# Side-chain edits in a minibinder against an archaeal PRC-barrel protein

The target was a PRC-barrel domain-containing protein from Archaea, possibly a single domain of it.

Target sequence: MVLELNVTERKDVITKDGKKIGTLIGANVDTKTWTVLTLVVEVFKEVIEDLKIKKSVLKAPKITLKTDIVSVVGDVVQLSVDIKELKDYI

Starting minibinder: GSEYIDLEIDKKTGVARVESETAGAVSVLRAEKDPDDDFYILQFLFVDPKTGAALPLSIPFDLNKKKLNGLTLVEREEKDGKLKLRLKVDSD

Every structure and effect described here came from a computer model of the interface, not from measurement.

## Round 1

Two binder edits, threonine 22 to aspartate and leucine 57 to asparagine, were together predicted to destabilize the complex severely. In the starting design, the first baseline, Thr22 hydrogen-bonded from a loop to the backbone of target Lys32, while Leu57, on the fifth strand, lay against target Leu5, Val7 and Ala27. The variant could not be placed reliably. A polar amide among those nonpolar residues was a plausible cause, but neither edit was isolated.

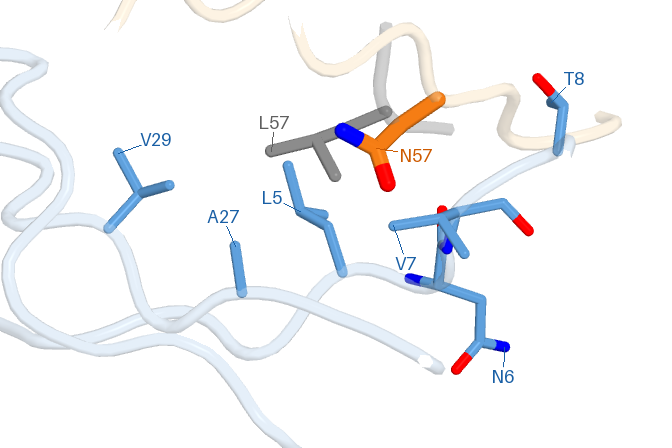
Leucine 57 to asparagine near target Leu5, Val7 and Ala27, with the old side chain in gray, the new one in orange and target residues in blue. The close-ups each come from a single predicted structure, whose polar contacts are dashed; the text follows the consensus of the predictions, so the two can differ.

## Round 2

Predicted affinity fell sharply with phenylalanine 44 to tyrosine. Phe44, on the binder's fourth strand, had rested against target Leu5 and Trp34, and with tyrosine the model found no dependable arrangement. The only addition was a hydroxyl, which may have lacked room or a hydrogen-bond partner in these hydrophobic surroundings.

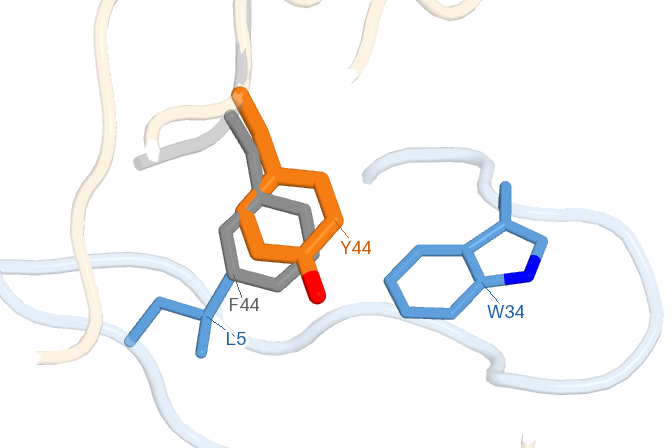
Phenylalanine 44 to tyrosine, beside target Leu5 and Trp34.

## Round 3

Glutamate 3 to arginine, combined with threonine 22 to histidine, was predicted to impair binding. On the binder's first strand, Arg3 kept glutamate's contact with target Met1, reached Lys32 and hydrogen-bonded to the Thr31 backbone. Binder His22 retained the bond to Lys32 and touched Trp34, and binder Val89 met Thr31. The added contacts did not explain the decline, though placing a positive arginine beside a lysine may have carried a cost.

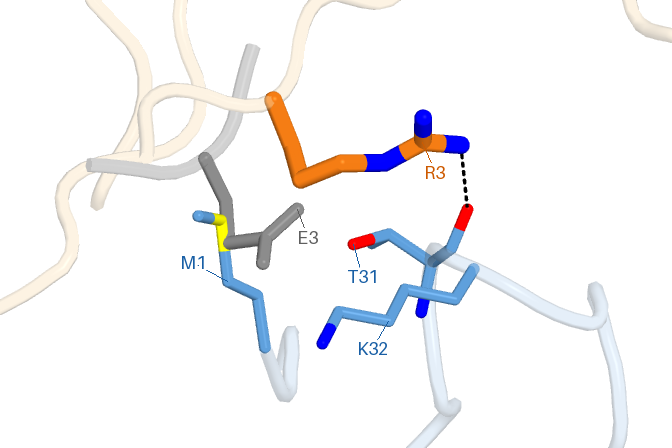
Glutamate 3 to arginine, with target Met1, Thr31 and Lys32.

## Round 4

With phenylalanine 44 to methionine, the binder was predicted to bind more weakly. Met44 still touched target Trp34 but no longer Leu5, and binder Val18 also lost Trp34. New contacts from binder Gln43, Leu55 and Val89, to target Thr8, Val36 and Thr31 respectively, did not compensate. Taken with round 2, this suggested that the site favored a flat, wholly nonpolar ring spanning Leu5 and Trp34.

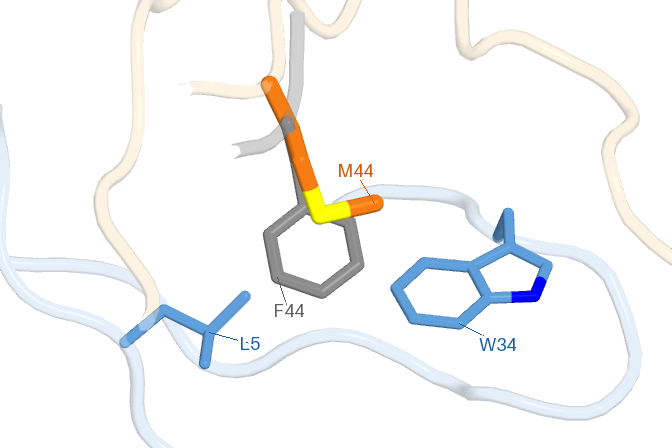
Phenylalanine 44 to methionine, beside target Leu5 and Trp34.

## Round 5

Threonine 22 to histidine, this time alone, left predicted affinity about the same. The binder's hydrogen bond to the target Lys32 backbone gave way to a contact with Thr33. Since histidine was tolerated by itself, the decline in round 3 probably came from Arg3 or from the combination.

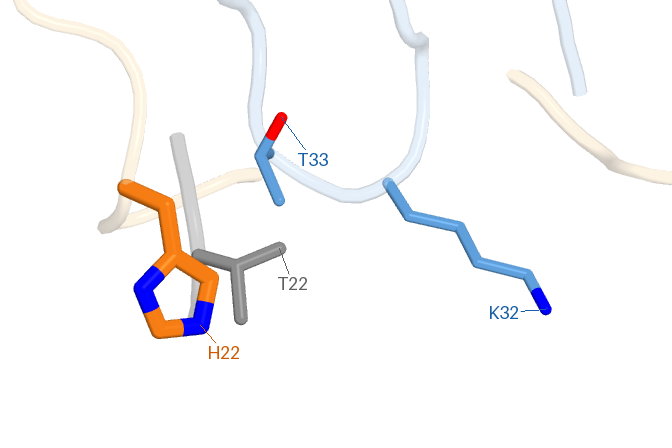
Threonine 22 to histidine, near target Lys32 and Thr33.

## Round 6

Threonine 22 to proline was predicted to make little difference to binding. Pro22 gave up the hydrogen bond to target Lys32 and formed no lasting contact in its place. This binder loop position therefore seemed to contribute little, which pointed suspicion in round 1 toward Asn57, although aspartate 22 was never tested alone.

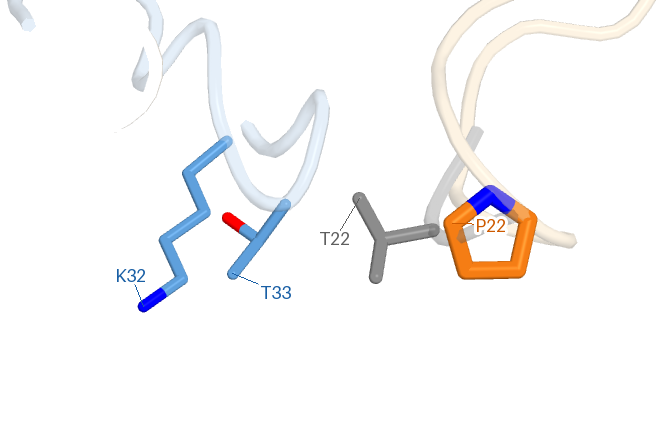
Threonine 22 to proline, near target Lys32 and Thr33.

## Round 7

Shortening binder leucine 71 to valine was predicted to destabilize the complex. Leu71 had reached from the sixth strand to target Leu3, and the variant had no well-defined placement. Valine is also hydrophobic, but it is one carbon smaller and branches nearer the backbone, so it may have fallen short of that partner.

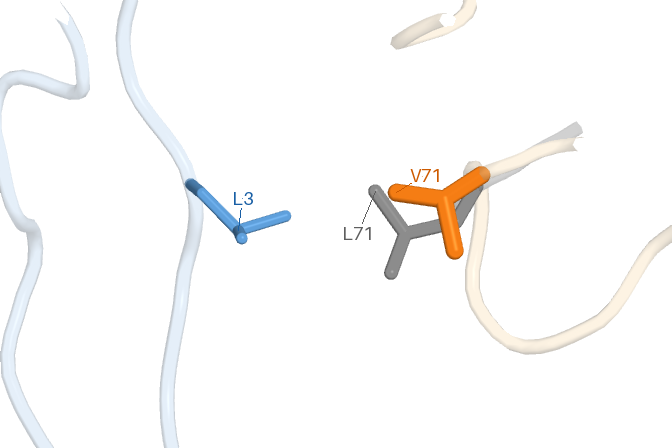
Leucine 71 to valine, next to target Leu3.

## Round 8

Predicted affinity rose with valine 18 to isoleucine, and this design became the baseline. Both residues leaned from the binder's second strand onto target Trp34. Isoleucine kept the branched shape that suits a strand while adding one carbon, which probably filled the space against the tryptophan ring more completely. The gain required no new partner.

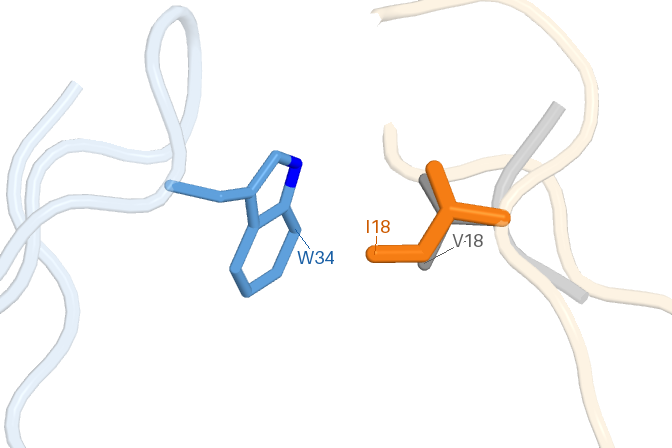
Valine 18 to isoleucine, against target Trp34.

## Round 9

Glutamate 3 to leucine produced no appreciable change in predicted binding. The binder's new leucine touched target Met1, just as glutamate had. That contact apparently neither depended on the negative charge nor gained from a more hydrophobic side chain, and the baseline kept Glu3.

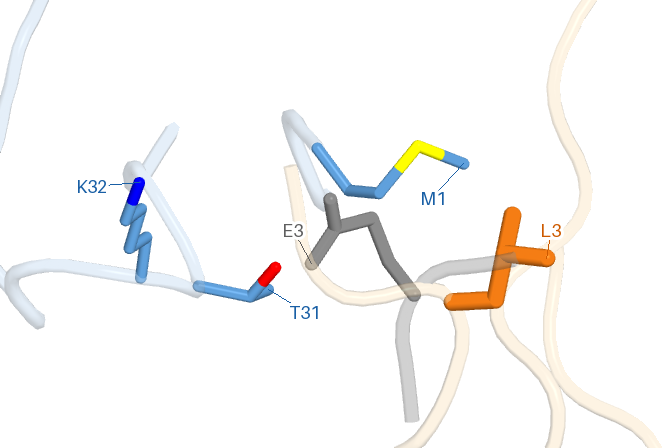
Glutamate 3 to leucine, with target Met1, Thr31 and Lys32.

## Round 10

After isoleucine 5 to phenylalanine, the complex was predicted to be about as stable as the baseline. Either side chain, on the binder's first strand, lay against target Trp34, and the variant added a contact between binder Val89 and target Leu3. There seemed to be room for a ring here but no advantage in it, so Ile5 stayed.

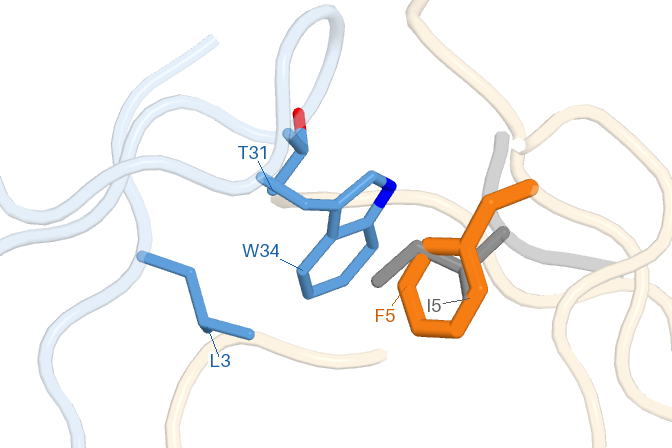
Isoleucine 5 to phenylalanine, with target Leu3, Thr31 and Trp34.

## Round 11

The edit serine 58 to arginine was predicted to impair binding severely. Ser58, on the binder's fifth strand, had shared a backbone hydrogen bond with target Asn6, and the variant could not be positioned with confidence. Arginine has the same backbone groups, so that contact alone did not explain the loss. Its long, charged side chain may have obstructed the pairing of the two strands.

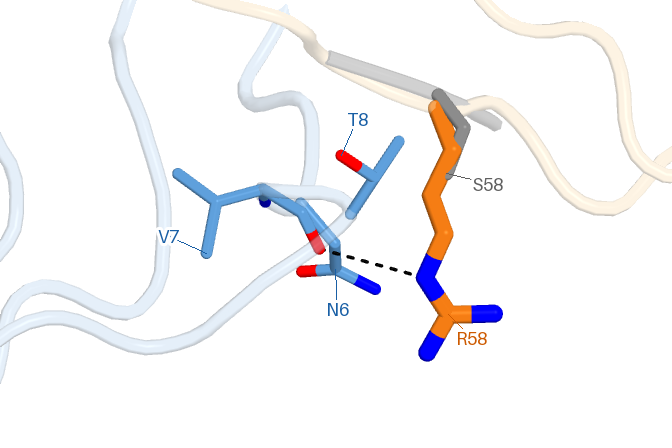
Serine 58 to arginine, alongside target Asn6, Val7 and Thr8.

## Round 12

A variant carrying phenylalanine 46 to leucine and asparagine 64 to aspartate was predicted to bind more weakly. From the binder's fourth strand, Phe46 had covered target Leu5, Val29, Trp34 and Val36, whereas leucine reached only the valines. Binder loop position 64 had no persistent target contact in either form. Losing the broad ring was the likelier cause, though the edits were not separated.

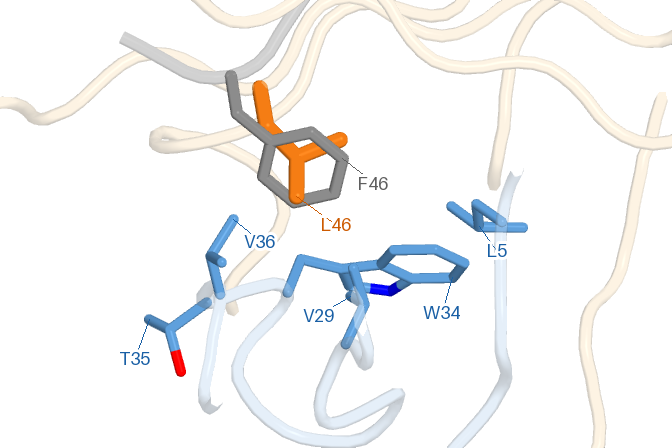
Phenylalanine 46 to leucine, among target Leu5, Val29, Trp34 and Val36.

## Round 13

Predicted affinity fell when the edit was alanine 25 to phenylalanine. In the baseline, this binder loop residue formed a backbone hydrogen bond with target Trp34. Phe25 lost the bond and only grazed the tryptophan. The bulky ring probably kept the loop from approaching closely enough, despite offering more hydrophobic surface.

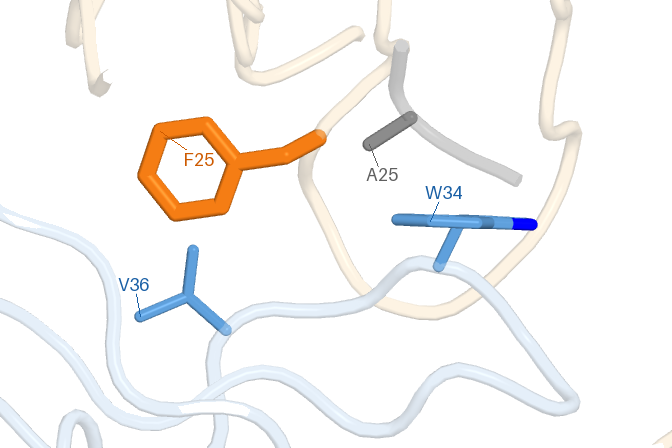
Alanine 25 to phenylalanine, near target Trp34 and Val36.

## Round 14

Alanine 25 to aspartate was predicted to stabilize the complex, and it joined Ile18 in the baseline. Binder Asp25 preserved the backbone bond to target Trp34 and added a contact with Thr35. Unlike phenylalanine, a short polar side chain could apparently sit beside the threonine without displacing the loop. No salt bridge appeared, so the role of its charge was unclear.

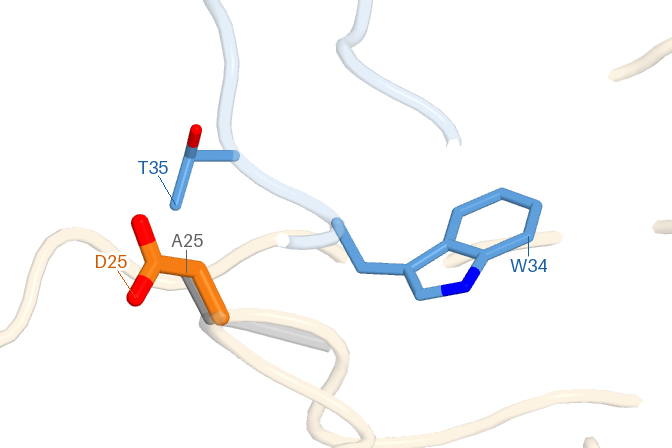
Alanine 25 to aspartate, beside target Trp34 and Thr35.

## Round 15

Pairing leucine 57 to phenylalanine with leucine 71 to methionine was predicted to weaken binding greatly. Binder Phe57 kept target Leu5, Val7 and Ala27 and added Gly26, Met71 still met target Leu3, and binder Leu55 gained Val73. However, binder Phe46 lost Trp34, and binder Pro56 lost its backbone hydrogen bond with target Thr8. The larger ring may have wedged the paired strands apart, but methionine could also have contributed.

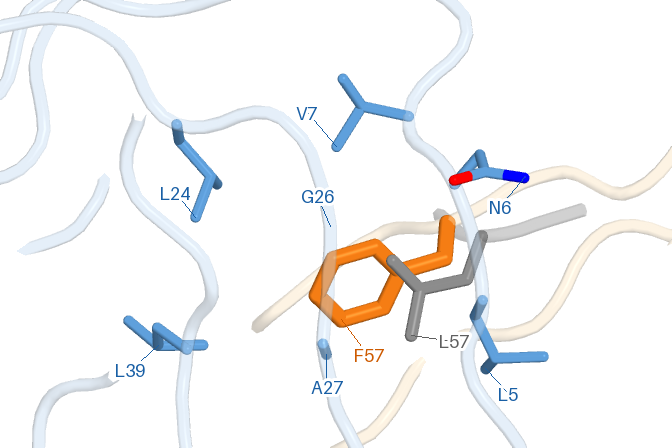
Leucine 57 to phenylalanine, among target Leu5, Val7, Gly26 and Ala27.

## Round 16

With alanine 53 to asparagine and aspartate 92 to asparagine, the binder was predicted to bind more tightly, and both edits entered the baseline. Ala53, on the fifth strand, had only brushed target Val73. Asn53 hydrogen-bonded to the backbone of target Ser71 and Val73 and nestled against Val72 and Val73, while binder Leu55 gained target Val36.

An amide can both donate and accept hydrogen bonds, which suits exposed backbone on a strand. Binder position 92, at the end of the chain, held no regular target contact before or after. Asn53 was thus the probable source of the gain, although it was not tested alone.

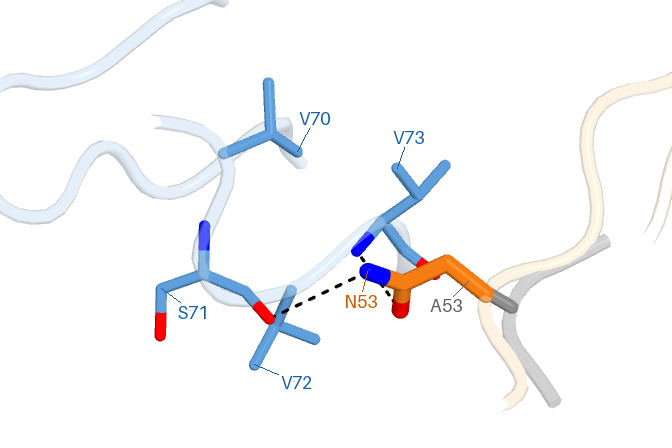
Alanine 53 to asparagine, against target Ser71, Val72 and Val73.

## Round 17

Predicted affinity dropped steeply with leucine 29 to methionine and phenylalanine 44 to proline. Binder Leu29, on the third strand, had no consistent target contact, whereas Phe44 had bridged target Leu5 and Trp34. The model could not settle on a placement for the variant. Proline removes the aromatic ring and a backbone hydrogen-bond donor that strands rely on, making it the likelier cause, though Met29 could not be cleared.

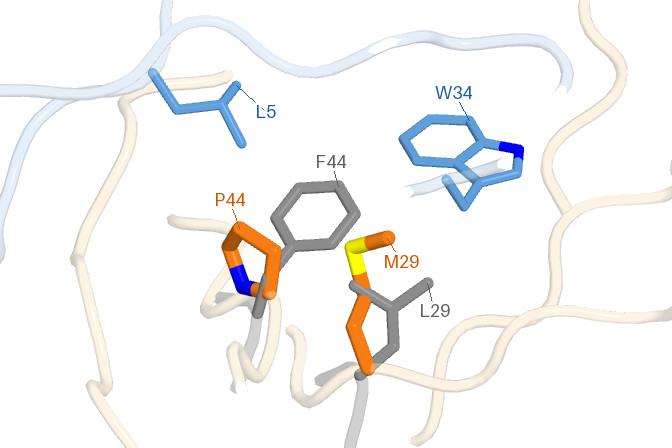
Phenylalanine 44 to proline and leucine 29 to methionine, laid onto the baseline's pose with target Leu5 and Trp34.

## The final design and what the target wants

The best design was the round 16 baseline, carrying Ile18, Asp25, Asn53 and Asn92. Its interface was modelled with confidence, and it was predicted to bind far more tightly than the starting design.

Final sequence: GSEYIDLEIDKKTGVARIESETAGDVSVLRAEKDPDDDFYILQFLFVDPKTGNALPLSIPFDLNKKKLNGLTLVEREEKDGKLKLRLKVDSN

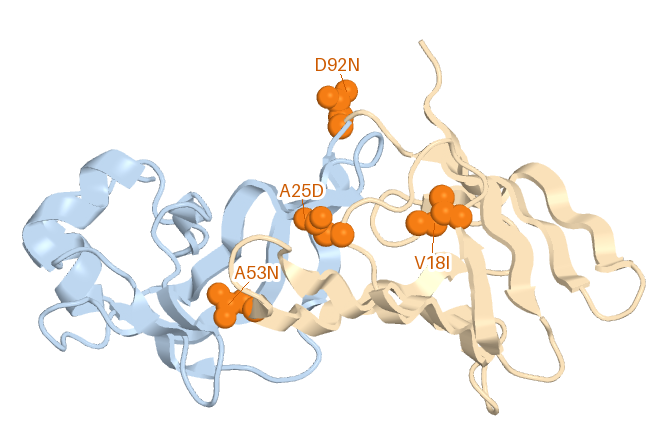
The whole final complex, with the target in pale blue, the binder in pale orange and the side chains that differ from the start as orange spheres.

The predictions favored close-fitting nonpolar cover for the target's hydrophobic strand residues. Binder Ile5, Ile18, Val26, Phe44 and Phe46 surrounded target Trp34. Phenylalanine was preferred at 44 and probably at 46, both also reaching target Leu5, and isoleucine outdid valine at 18. Binder Leu57 covered target Leu5, Val7 and Ala27, while Ile59 and Leu71 met target Leu3. No variant that replaced either of those binder leucines matched its baseline.

The predictions also favored hydrogen bonds to the target's backbone. Binder Pro56 and Ser58 paired with Thr8 and Asn6, Asp25 with Trp34, and Asn53 with Ser71 and Val73. Short polar side chains suited positions 25 and 53, although Asp25's contact with target Thr35 did not persist in the final model. Binder positions 3, 5 and 22 tolerated some changes without benefit.

The things to avoid, on these predictions, were a hydroxyl or the loss of the ring at binder position 44, a shorter side chain at 71, a bulky ring at 25 and arginine at 58. With less certainty, since they came in paired edits, the same applied to asparagine or phenylalanine at 57 and arginine at 3. Extra contacts were no guarantee of improvement, particularly when existing packing or backbone bonds were lost along the way.